A nanobody against a Knr4/Smi1-like domain-containing protein

The target is a Knr4/Smi1-like domain-containing protein from Actinomycetota. Its site consists of a short helical stretch, several loops and a little strand.

Target sequence: MIEPFAGEDMFTGPAVDDALISKAEERLGYRLPSSYLDILRRMNGGLLRRRLCPTSFPTSWADDHFEVRSLLGIGGDHGIDSSGGRGSRDLISEWGYPDIGIVLFDMPSGGHDAVMLDYRDCGSGDEPAVVYIDEDRVPRRVARDFGEFLGLLGGQE

Starting nanobody, 119 residues: EVQLVESGGGLVQPGGSLRLSCAASGFTFSKTPMSWVRQAPGKGLEWVATISRRGRLTDYVDSVKGRFTISRDNAKKSLYLQMNSLRAEDTAVYYCAKAAYRRVPEESRGQGTLVTVSS

Numbering is sequential along each chain and follows no antibody scheme. All structures and binding effects here come from computation, not laboratory measurement.

At the start, the binder's CDR2 loop and Pro33 of CDR1 gather around target Glu94 and Trp95, while CDR3 lies along the target loop from Thr59 to Asp63. Each variant is made from the running best and compared with it.

1. When R102K is introduced into the starting design, predicted binding holds steady. Like arginine, lysine at this CDR3 position rests on target Trp61 and shares a backbone hydrogen bond with Ser60. It adds a salt bridge to target Glu67, with no evident benefit. The change is not kept.

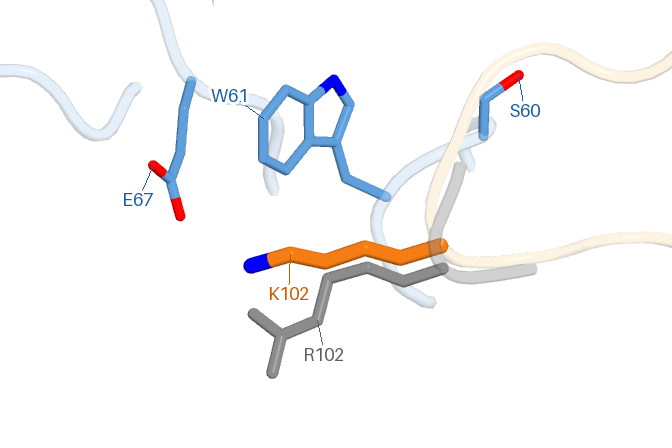
R102K beside target Ser60, Trp61 and Glu67, with the old side chain gray, the new one orange and target residues blue. The close-ups each come from a single predicted structure, whose polar contacts are dashed; the text follows the consensus of the predictions, so the two can differ.

2. If the binder is edited by R53N, it is expected to bind less strongly. Arg53 in CDR2 hydrogen-bonds to the backbone of target Ser93, and both lies against Glu94 and pairs backbones with it. Asparagine may be too short to do the same, though the variant cannot be placed reliably enough to check. Arg53 stays.

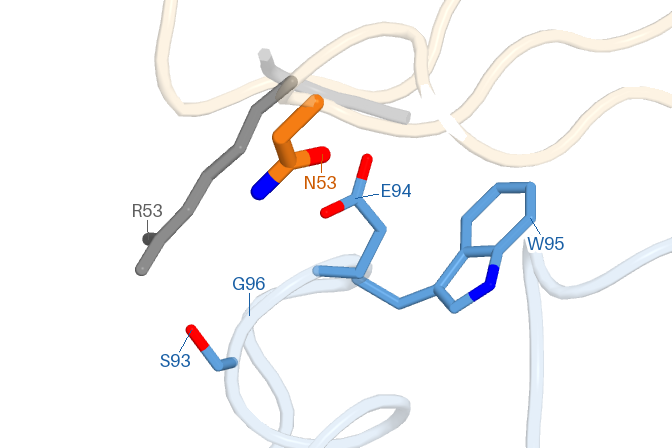
R53N with target Ser93, Glu94, Trp95 and Gly96.

3. A quick look at R102N: it seems binding-neutral in the prediction. Asparagine still touches target Trp61 but loses the backbone hydrogen bond to Ser60. Neither that bond nor a positive charge appears essential here. The running best is unchanged.

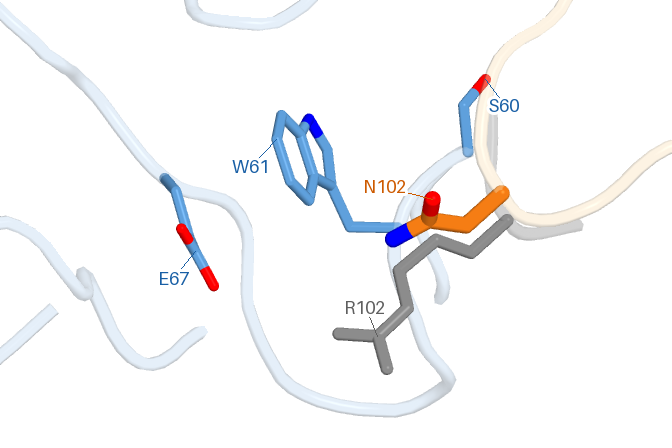
R102N with target Ser60, Trp61 and Glu67.

4. Put simply, R56Y is predicted to leave the binder sticking just as before. Both residues at this CDR2 position lean on target Glu94 and hydrogen-bond to it through their backbone, which may explain why the swap matters so little. It is not carried forward.

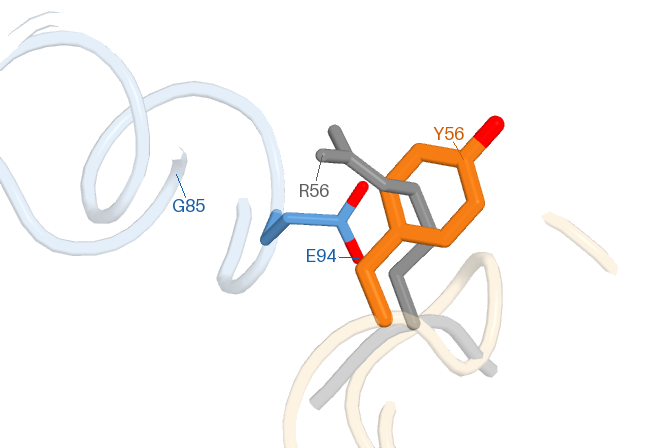
R56Y with target Gly85 and Glu94.

5. When S52V is introduced, computed binding declines sharply. Ser52 in CDR2 nestles against target Glu94 and Trp95 and hydrogen-bonds to the glutamate. Valine has no hydroxyl and is branched, so it probably removes that bond and crowds the spot. No dependable bound arrangement emerges, and Ser52 stays.

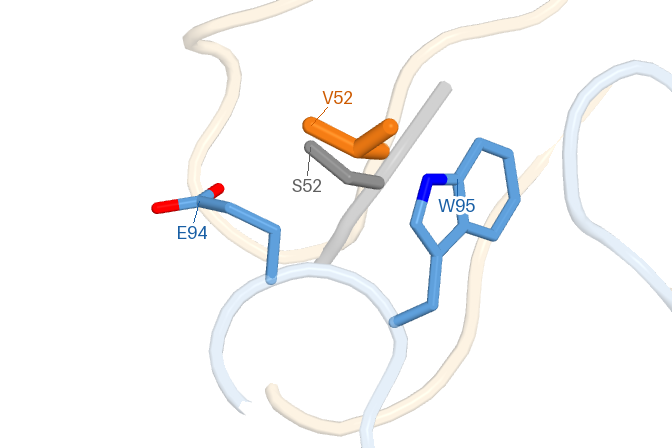
S52V with target Glu94 and Trp95.

6. If the binder carries R56N, it is expected to bind just as strongly. Asparagine stays against target Glu94, with a side-chain hydrogen bond replacing the backbone one. Three quite different side chains thus serve about equally in this design, and Arg56 remains.

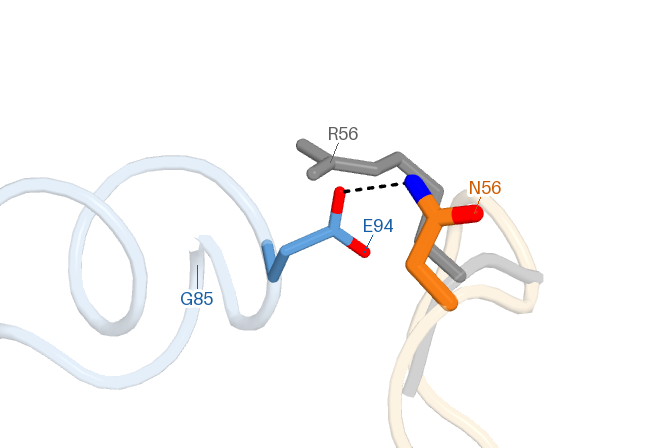
R56N with target Gly85 and Glu94.

7. A quick look at L57S: it seems to leave predicted binding level. Leu57 in CDR2 covers target Glu94 and Trp95, whereas serine reaches only Trp95. Binder Tyr101 meanwhile gains a hydrogen bond to the backbone of target Pro108, perhaps offsetting the loss. The change is set aside.

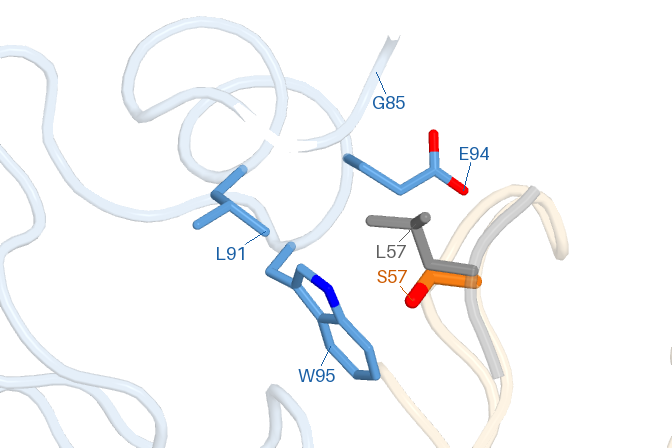
L57S with target Gly85, Leu91, Glu94 and Trp95.

8. Put simply, R53N+L57K+A100S makes the modelled binder stick less tightly. It replaces two CDR2 side chains that engage the target helix, along with Ala100 in CDR3, which only grazes target His112. The resulting contacts are uncertain. R53N is unfavorable alone and could account for the decline, so the other two cannot be judged. None is kept.

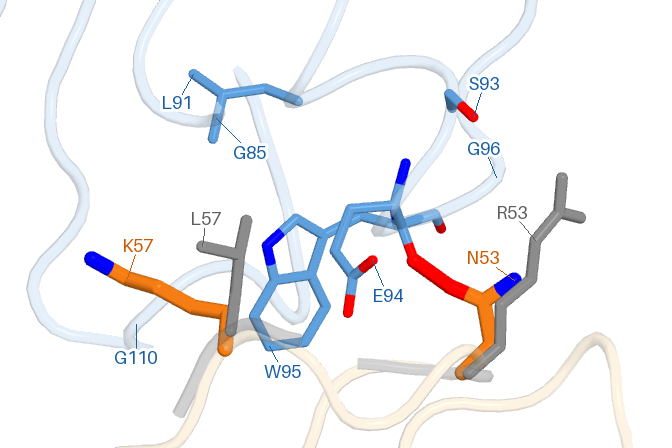
R53N and L57K with target residues including Ser93, Glu94 and Trp95.

9. When A99N is introduced, predicted binding improves. Ala99 in CDR3 hardly reaches target His112 and Glu135, while asparagine settles against His112 and hydrogen-bonds to its backbone. The longer, polar side chain appears to use a bonding partner that a methyl group cannot. Binder Arg53 also gains contact with target Gly96, and binder Arg103 bonds to the backbone of target Ala62. This becomes the running best.

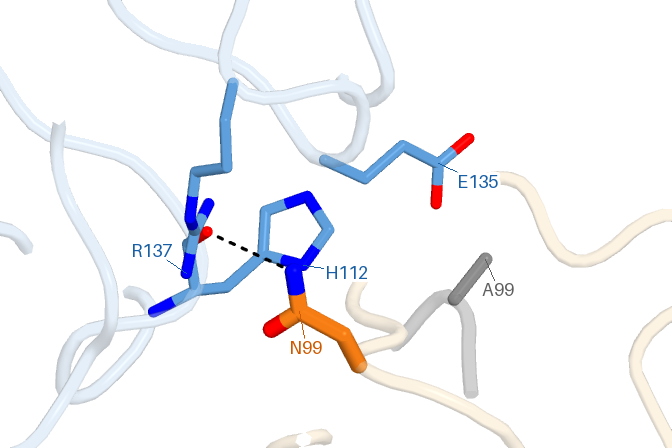
A99N with target His112, Glu135 and Arg137, the old binder overlaid on the new pose.

10. If the binder is edited by I51T+D59Q+R102K, it is expected to bind more strongly. In CDR2, Gln59 touches target Ser109 as well as the Gly110 that aspartate reached, while position 51 remains at the fringe of target Trp95. Lys102 keeps arginine's contact with target Trp61. The longer, uncharged glutamine may fit its loop better, but no variant isolates it. All three changes are carried forward.

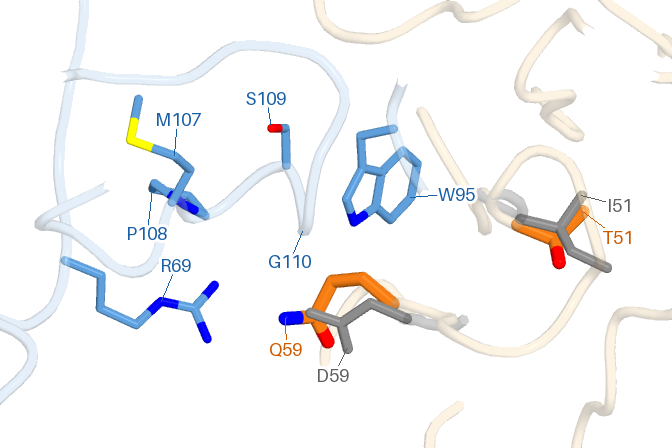
D59Q and I51T with target residues including Arg69, Trp95, Ser109 and Gly110.

11. A quick look at Q59D+N99G+Y101F: it seems to hurt predicted binding badly. Gln59 reverts to aspartate, glycine removes the side chain that bonds to target His112, and Tyr101, which lies against target Trp61, Ser109 and His112, loses its hydroxyl. Glycine may also loosen CDR3. The complex is too uncertain to read and the causes cannot be separated. The running best stands.

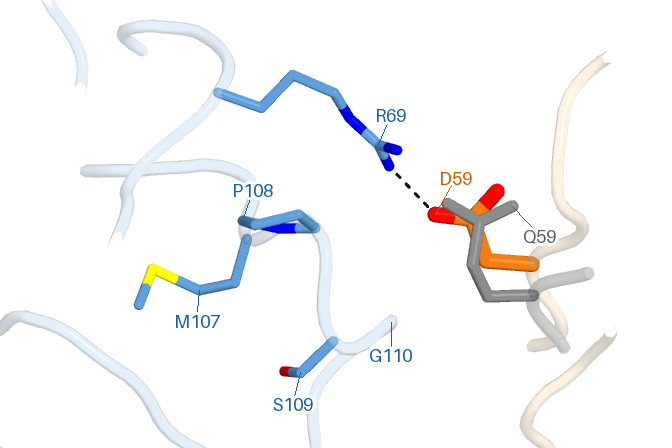
Q59D with target residues including Arg69, Ser109 and Gly110.

12. Put simply, N99A is predicted to make the binder stick less tightly. Asn99 now hydrogen-bonds to target His112 through both side chain and backbone, whereas alanine merely brushes His112 and Glu135. Binder Tyr101 loses its His112 contact too, suggesting that asparagine helps seat the neighboring part of CDR3. Asn99 stays.

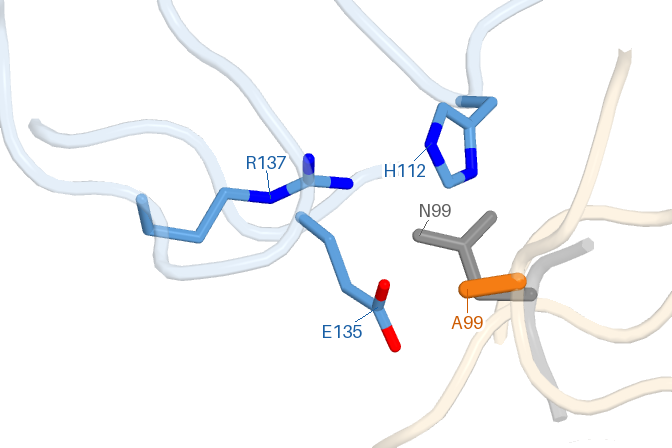
N99A with target His112, Glu135 and Arg137.

13. When R54S is introduced, computed binding improves greatly. Arg54 in CDR2 makes a salt bridge to target Glu94 and a hydrogen bond to Ser93. Serine gives up both, keeps the backbone bond to Glu94 and adds one from its hydroxyl. Binder Arg56 now rests on target Gly85 and bonds to its backbone, while binder Arg53 leaves target Gly96. A compact donor may hold the carboxylate without the cost of immobilizing a long arginine in an arginine-rich loop, though the contacts alone do not explain so large a gain. This becomes the running best.

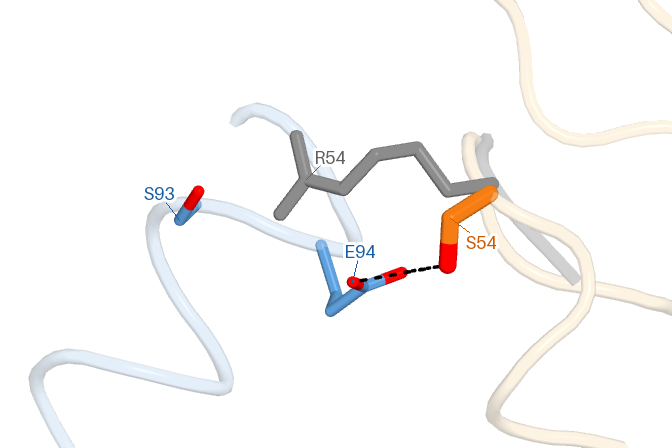
R54S with target Ser93 and Glu94.

14. If the binder is edited by P33Q+R56G+A100P, it is expected to bind far less strongly. The changes replace Pro33, which sits on target Trp95, strip away the Arg56 side chain that links target Gly85 and Glu94, and put a rigid proline where Ala100 skims target His112. Lost packing or distorted loops could be responsible, but there is no trustworthy pose to tell. All three are dropped.

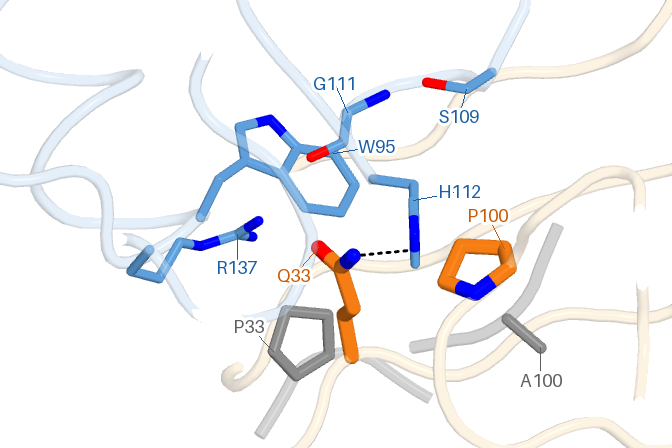
P33Q and A100P with target residues including Trp95, Ser109 and His112.

15. A quick look at L57Q: it seems to weaken predicted binding. Glutamine keeps leucine's contacts with target Glu94 and Trp95 and adds hydrogen bonds to Trp95 and the Gly85 backbone. However, binder Arg56 loses its hold on Gly85, and binder Asn99 no longer lies snugly against target His112. Since serine was tolerated here in the starting design, competition with Arg56 is a likelier cause than polarity alone. Leu57 stays.

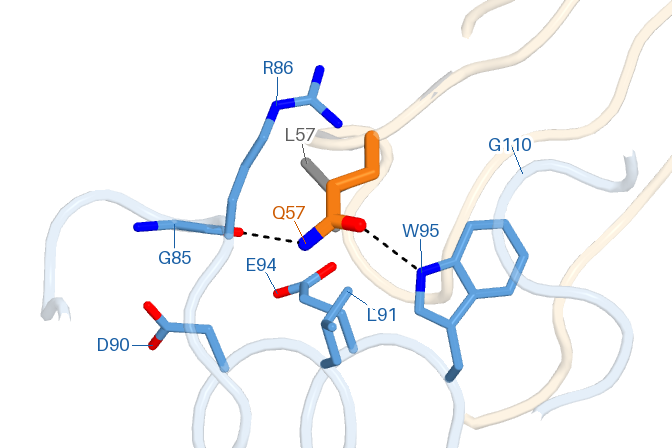
L57Q with target residues including Gly85, Glu94 and Trp95.

The overall best is variant 13, which carries I51T+R54S+D59Q+A99N+R102K. It is predicted to bind far better than the start, and its interface is modelled with confidence.

Final sequence: EVQLVESGGGLVQPGGSLRLSCAASGFTFSKTPMSWVRQAPGKGLEWVATTSRSGRLTQYVDSVKGRFTISRDNAKKSLYLQMNSLRAEDTAVYYCAKNAYKRVPEESRGQGTLVTVSS

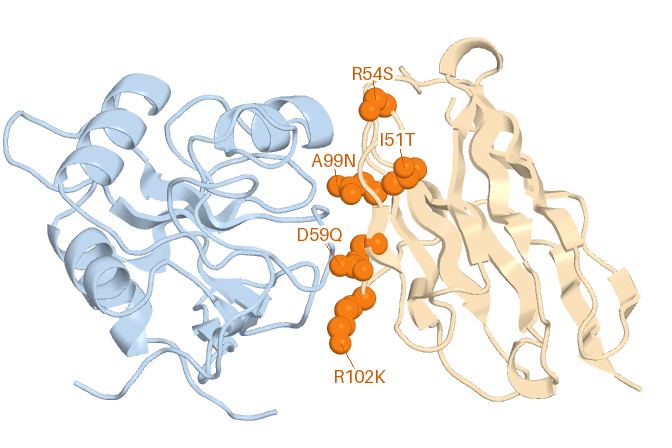
The final complex, with the target pale blue, the binder pale orange and side chains that differ from the start as orange spheres.

The predictions favor a binder that surrounds target Glu94 with hydrogen bonds from CDR2: small hydroxyl-bearing serines at 52 and 54, with arginine at 53 reaching the backbone of target Ser93. Binder Pro33, Thr50 and Leu57 cover target Trp95. In CDR3, they favor asparagine over alanine at 99 to engage target His112. Binder Tyr101 lies against target Trp61 and binder Arg103 pairs with target Asp63, though neither is varied alone, and Gln59 is supported only as part of a combination.

Binder positions 56 and 102 accept varied side chains in the starting design, although Arg56 makes further contacts later. The predictions disfavor valine at 52, asparagine at 53, glutamine at 57, and the combinations that bring glycine or proline into the binding loops. An added salt bridge or hydrogen bond does not by itself improve predicted binding, especially when a neighbor loses its own contact.